# Nanobody substitutions against a Vibrio type III chaperone

The target is a type III chaperone from Vibrio.

Target sequence: MANGFITSLLTDFASRCQLEPLVFDEDDCCHLLVEQNTAITIRAQEDRVTLIGLISGNKPSADILHQHMKDALTQGSPAVCWEEETGYIGFIHLPQQLLTASFFDESFANFIEWLKSANTQEVTNKTTEVPETNTTHFSTLRV

Starting nanobody, numbered sequentially along its chain: EVQLVESGGGLVQAGGSLRLSCVASGITIDLLILAWYRQPPGNERDWVATIRGDETRYADSVKGRFTVSRDNAKNTLYLQMNSLEPEDTATYYCWDFFRDIWGQGTLVTVSS

Predicted structure:
Amino acid sequence: MANGFITSLLTDFASRCQLEPLVFDEDDCCHLLVEQNTAITIRAQEDRVTLIGLISGNKPSADILHQHMKDALTQGSPAVCWEEETGYIGFIHLPQQLLTASFFDESFANFIEWLKSANTQEVTNKTTEVPETNTTHFSTLRV
Amino acid sequence: EVQLVESGGGLVQAGGSLRLSCVASGITIDLLILAWYRQPPGNERDWVATIRGDETRYADSVKGRFTVSRDNAKNTLYLQMNSLEPEDTATYYCWDFFRDIWGQGTLVTVSS
Repeated sequence: MANGFITSLLTDFASRCQLEPLVFDEDDCCHLLVEQNTAITIRAQEDRVTLIGLISGNKPSADILHQHMKDALTQGSPAVCWEEETGYIGFIHLPQQLLTASFFDESFANFIEWLKSANTQEVTNKTTEVPETNTTHFSTLRV
Repeated sequence: EVQLVESGGGLVQAGGSLRLSCVASGITIDLLILAWYRQPPGNERDWVATIRGDETRYADSVKGRFTVSRDNAKNTLYLQMNSLEPEDTATYYCWDFFRDIWGQGTLVTVSS
């Protein structure tokens, strides 16, 4: 259930992105399509906002899953989950006590860049594509 | 209020085909993770197929025989079932991952 602070955060975010107002639905979710190909869900919870994104592809190798776990533990990167039924998903929790407008905007932009990197990442451990410089403007969002 | 309503179940001979529909109301389905599950008589629900974006996944037992799809204009999820076997007899449910909500189910009976 979204409280007034988190509801205002979403509304203000939409305004800063020059979008029509964004609202949480009856289940405290806001589903977005970024740049016409990246689905992100913003989920409001009692004391946090969770960003959830879809990672394309088949079952990741155990090595890939392990590396994501280590990155989440050591660098605070988004976590991942694989289930045969629902596929490969990335997510990050944003505690309400850390949420300012600038922190949310930065976190959202960073999550999109991380998700793009995860979607293009090859299986080999030594090959990492350099992420594109993030010149964040949310040029296309769709509810 | 968000609702999922399945339809299209019925009695069919082994080897036959059937198409199930799941109409969503109160939500737009194009950005969701949606799935079909089935519950054979006296058993637990088993996963059948999932659609998310343009990506589809299938349980091994139905690969090559079942196809999941959606029509965003009709806000409807489909399950095309071909080459049906008696083991496919079950109540079929649609499911929304984000809301963890289920439809009421539609019964499919495959006679030998």

All structures and binding effects here are computational predictions, and none comes from an experiment.

## Variant 1: T28S and F98W

What happens when the binder takes T28S in CDR1 and F98W in CDR3?

Result: The pair ranks lower than the starting design, which remains the working design. Binder T28 has no stable target contact, while F98 rests against target H31, T41 and I52 and hydrogen-bonds through its backbone to R43. The variant cannot be placed reliably, so its contacts are unknown.

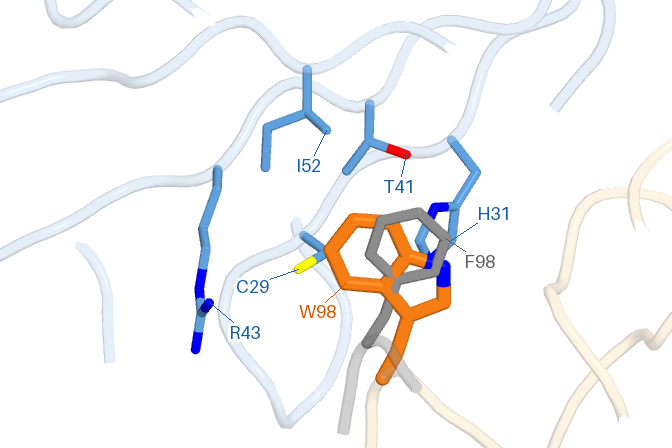
Binder F98W near target C29, H31, T41, R43 and I52, with the old side chain gray, the new one orange and target residues blue. Throughout, dashed lines are the polar contacts of just the one model drawn; the text counts only contacts that most of the models share.

## Variant 2: I33D

How does a negative charge fare in CDR1, with I33D?

Result: I33D is predicted to be damaging. Binder I33 makes a hydrophobic contact with target L54, and no dependable binding arrangement emerges with aspartate. A likely reason is the cost of stripping water from a charge beside a leucine.

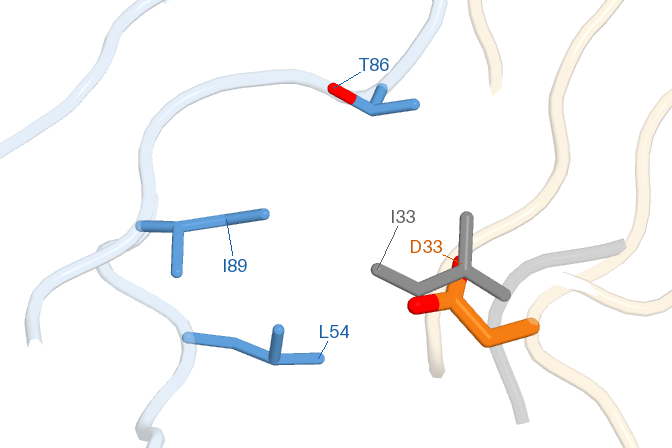
Binder I33D, overlaid on the working design's pose, with target L54, T86 and I89.

## Variant 3: L34M and F98W

What does F98W do alongside the CDR1 substitution L34M?

Result: This combination ranks lower. Binder L34 has no consistent contact with the target, whereas F98 lies against target H31, T41 and I52. The variant's placement is uncertain. Suspicion falls on F98W, which it shares with variant 1.

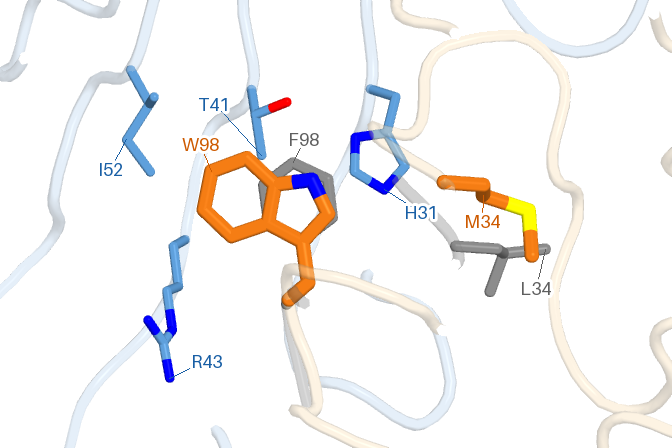
Binder F98W and L34M with target H31, T41, R43 and I52.

## Variant 4: F98W

What is the effect of F98W by itself?

Result: F98W alone is expected to reduce affinity. The phenylalanine's defined contacts again give way to an unreliable model. The larger indole ring may be hard to accommodate in the starting design, which could also account for variants 1 and 3.

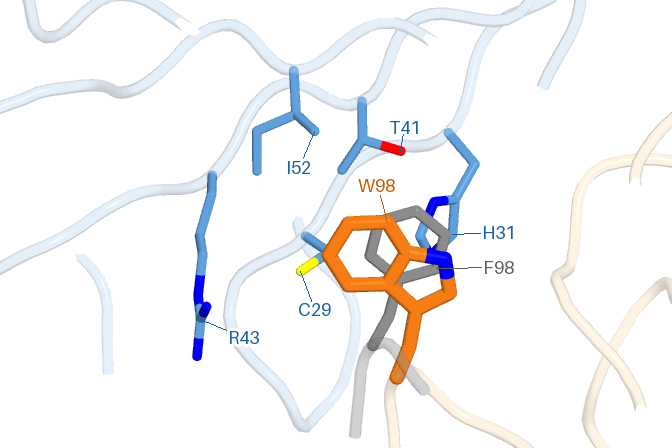
Binder F98W with target C29, H31, T41, R43 and I52.

## Variant 5: G53P and F98W

What does F98W do alongside the CDR2 substitution G53P?

Result: The pair ranks far higher, and both substitutions enter the working design. Binder G53 has no stable contact, but P53 sits against target A39 and L54. W98 lies against target H31, T41, R43 and I52, without the earlier backbone hydrogen bond.

Nearby, binder D54 now touches target L54 and hydrogen-bonds to S56, and binder E55 bonds to the backbone of target G57. Binder I33 loses target L54, and binder R52 loses target G87.

Since F98W alone ranks lower, G53P makes the difference when tryptophan is present. Proline adds nonpolar surface and restricts the backbone, which may settle CDR2 against the target. G53P is never tested alone, so whether W98 improves on F98 here is unknown.

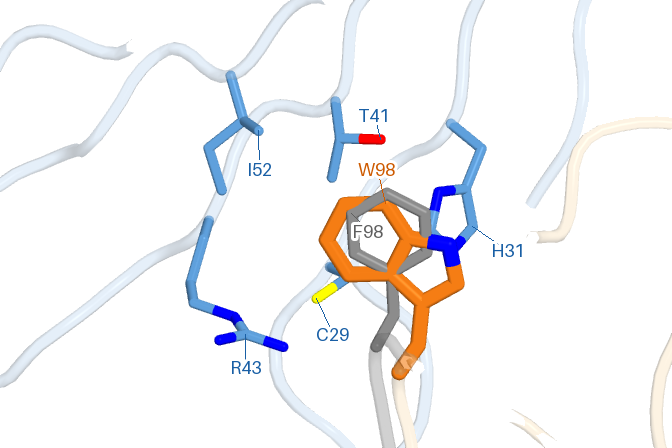
Binder F98W among target C29, H31, T41, R43 and I52.

## Variant 6: R57N and W98Q

How do amide side chains fare, with R57N in CDR2 and W98Q in CDR3?

Result: Together they are predicted to be severely damaging. Binder R57 lies along target W82 and G87 and hydrogen-bonds to the E84 backbone, while W98 covers the patch around target T41. The variant has no trustworthy placement. Both replacements are smaller and probably give up packing, but their effects cannot be separated.

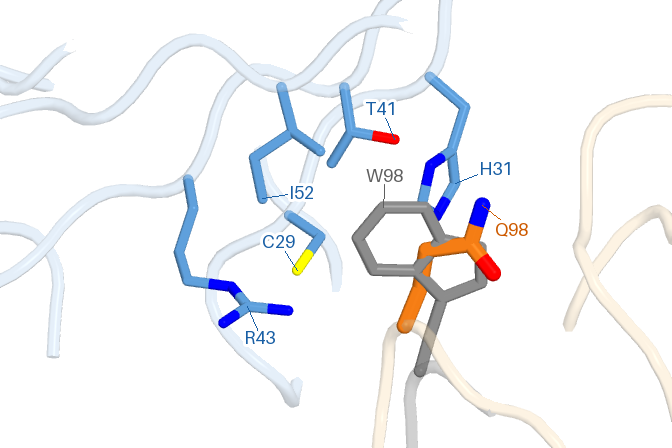
Binder W98Q with target C29, H31, T41, R43 and I52.

## Variant 7: L31F and R52S

What follows from L31F in CDR1 together with R52S in CDR2?

Result: The variant ranks far lower than the working design. Binder L31 fits against target H31, L32 and L33. Binder R52 touches target L54 and hydrogen-bonds to the backbone of I55, T86 and Y88. The new contacts are unresolved, but serine seems too short to span that network, and phenylalanine may crowd its site.

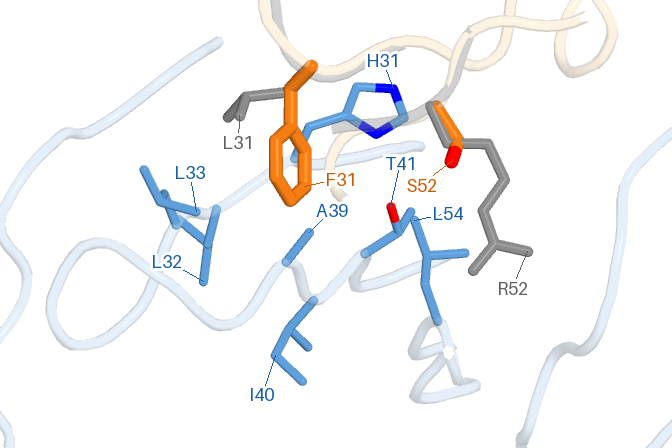
Binder L31F and R52S, overlaid on the working design's pose, with target H31, L32, L33, A39, I40, T41 and L54.

## Variant 8: R99H

How does CDR3 respond to R99H?

Result: R99H is predicted to be tolerated, ranking about level, and the working design keeps R99. The arginine forms salt bridges with target D25 and D27. Histidine touches both and hydrogen-bonds to D25, which may compensate for the lost charge pairing.

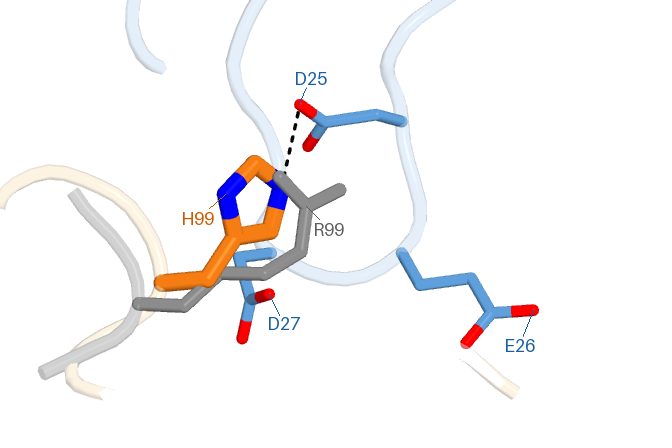
Binder R99H with target D25, E26 and D27.

## Variant 9: R52Y and R99K

What happens with R52Y in CDR2 and R99K in CDR3?

Result: The pair is expected to reduce affinity sharply. Binder R52 bonds to the target backbone and R99 pairs with target D25 and D27, but the variant's contacts cannot be assigned. Lysine keeps the positive charge, so R52Y is the likelier cause, although this pair cannot establish that.

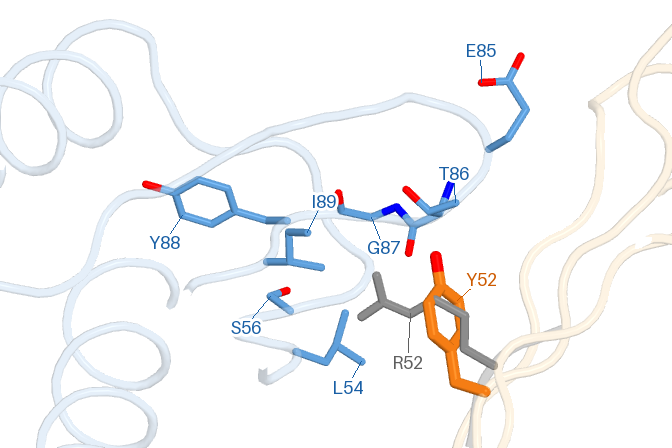
Binder R52Y with target L54, S56, E85, T86, G87, Y88 and I89.

## Variant 10: W98H

What does a smaller ring do in CDR3, with W98H?

Result: W98H ranks lower. Where tryptophan reaches target H31, T41, R43 and I52, histidine keeps only H31. Binder I33 regains its contact with target L54, apparently without making up the loss. This patch of target strands seems to prefer a broad ring.

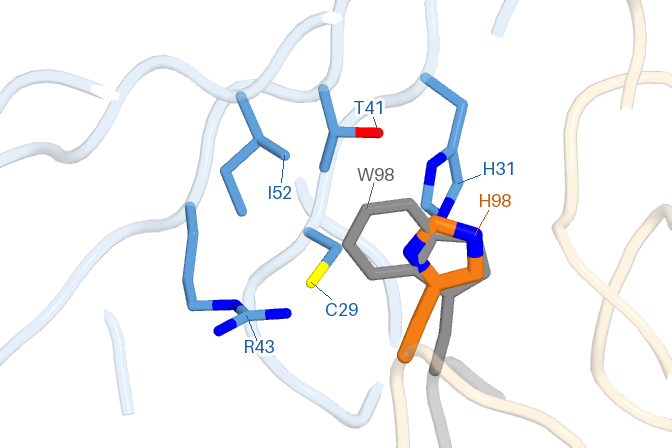
Binder W98H with target C29, H31, T41, R43 and I52.

## Variant 11: L31S

How does a small polar side chain fare in CDR1, with L31S?

Result: L31S is predicted to be highly damaging. Leucine nestles against target H31, L32 and L33, whereas serine only grazes H31. Lost hydrophobic packing is a plausible explanation.

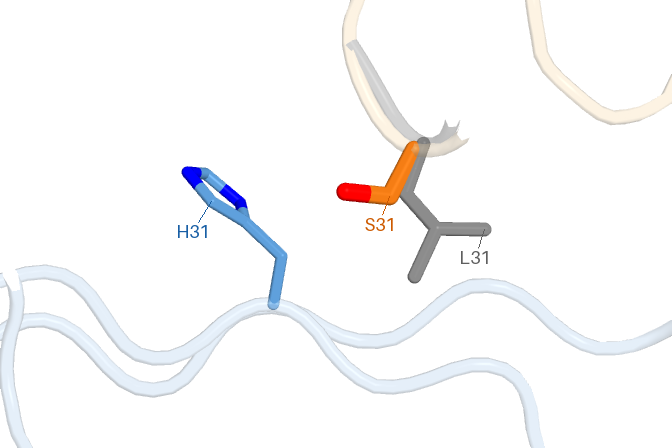
Binder L31S beside target H31, with the earlier binder overlaid on the new pose.

## Variant 12: R99W

What does a large aromatic side chain do in CDR3, with R99W?

Result: Affinity is expected to fall with R99W. Tryptophan lies against target D25 and D27 and hydrogen-bonds to D27, but arginine's salt bridges are gone. Histidine is tolerated without them, so charge alone is an unlikely explanation. A bulky, mostly nonpolar ring may suit this acidic loop less well.

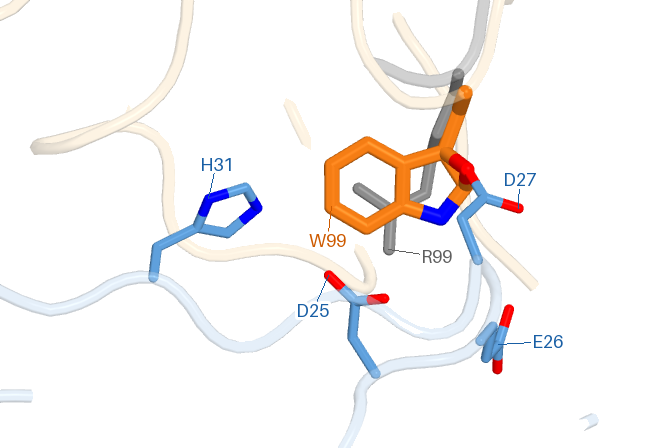
Binder R99W with target D25, E26, D27 and H31.

## Variant 13: R52W

How does CDR2 respond to R52W?

Result: R52W ranks far lower, and no convincing bound arrangement is found. Tryptophan is unlikely to reproduce arginine's hydrogen bonds to the backbone of target I55, T86 and Y88, which draw on a long, flexible side chain rich in donors. This inference also fits the paired variants containing R52S and R52Y.

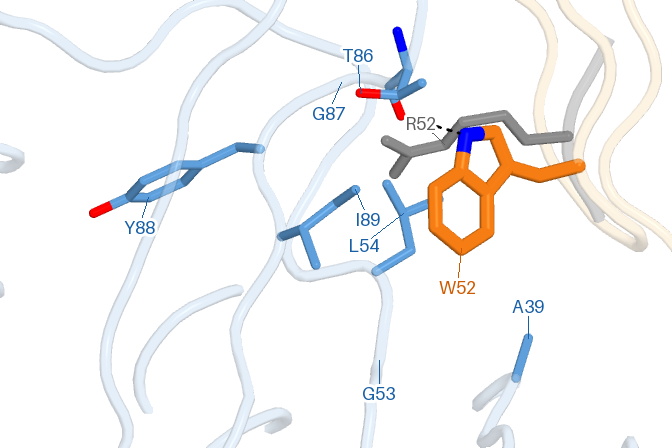
Binder R52W with target A39, G53, L54, T86, G87, Y88 and I89.

## Variant 14: D30G

What happens when D30G removes a side chain from CDR1?

Result: D30G is predicted to be advantageous and joins the working design. The aspartate's salt bridge with target R142 disappears, and glycine makes no lasting contact itself. However, binder V2 now meets target E26, and binder I27 meets target D25 and D27. Glycine may let CDR1 settle toward that loop, and shedding a negative charge may help against an acidic surface.

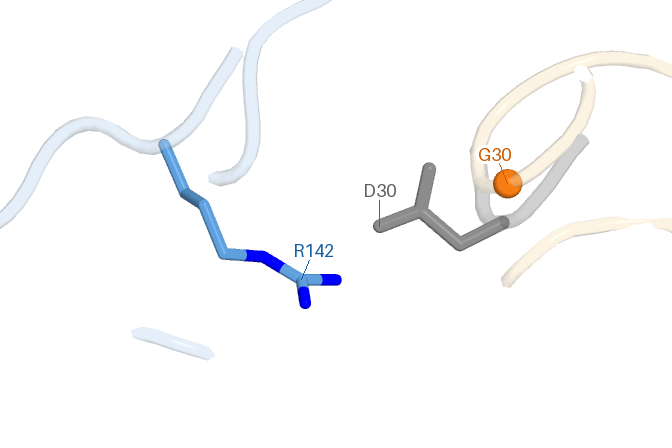
Binder D30G with target R142.

## Variant 15: L31F and W95T

What follows from L31F in CDR1 together with W95T in CDR3?

Result: The pair ranks far lower than the working design. At binder position 31, contacts with target H31 and L32 give way to L33 and V143. Binder W95 rests on target T86, while threonine finds no regular partner.

Binder I27 also loses target D25 and D27, and binder F97 loses target I89. Binder W98 gains packing with target R43, and R99 gains a salt bridge with target E83. The interface appears to shift, and neither substitution can be blamed alone.

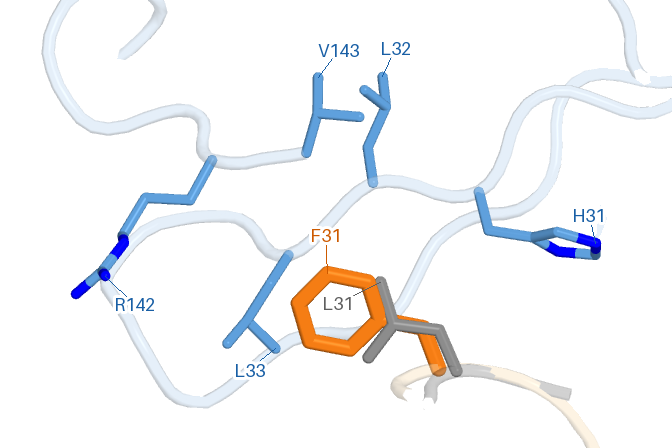
Binder L31F with target H31, L32, L33, R142 and V143.

## Variant 16: L31I

How does leucine's isomer fare in CDR1, with L31I?

Result: L31I is expected to reduce affinity greatly. Isoleucine keeps target H31 and L32 and adds L33 and V143, while binder R99 gains a salt bridge with target D25. However, binder V2 and I27 lose their contacts with the target's D25–D27 loop. The contacts at position 31 do not explain so large a drop, though branching nearer the backbone may reposition CDR1.

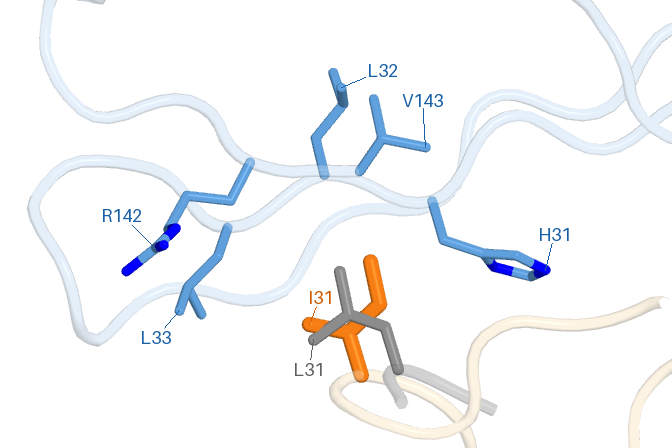
Binder L31I with target H31, L32, L33, R142 and V143.

## The final design

The best design overall is variant 14, which carries D30G, G53P and F98W. It ranks far higher than the start, and its interface is predicted with confidence.

Final sequence: EVQLVESGGGLVQAGGSLRLSCVASGITIGLLILAWYRQPPGNERDWVATIRPDETRYADSVKGRFTVSRDNAKNTLYLQMNSLEPEDTATYYCWDFWRDIWGQGTLVTVSS

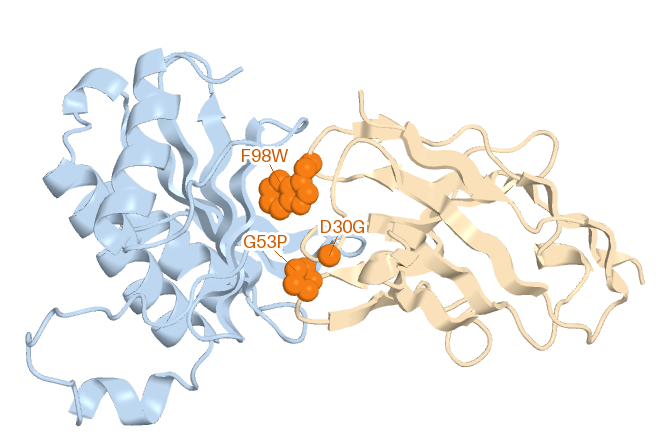
The whole final complex, with the target pale blue, the binder pale orange and the substitutions D30G, G53P and F98W marked by orange spheres.

## What this target wants from a binder

The predictions favor an interface built on binder positions 31, 52, 53 and 98. Position 31 calls for leucine against target H31 and L32, where shape seems to matter as well as hydrophobicity. Position 52 calls for arginine, bonding to the backbone of target I55, T86 and Y88. Proline at 53, against target A39 and L54, is favored together with tryptophan at 98, across target H31, T41 and I52.

At the edge, the predictions prefer glycine to aspartate at binder position 30. They accept arginine or histidine at 99, facing the target's acidic D25–D27 loop.

They argue against serine or isoleucine at binder position 31, aspartate at 33, tryptophan at 52 or 99, histidine at 98, and F98W without G53P. Binder R57 and W95 are also best kept, although the evidence for each comes only from paired substitutions.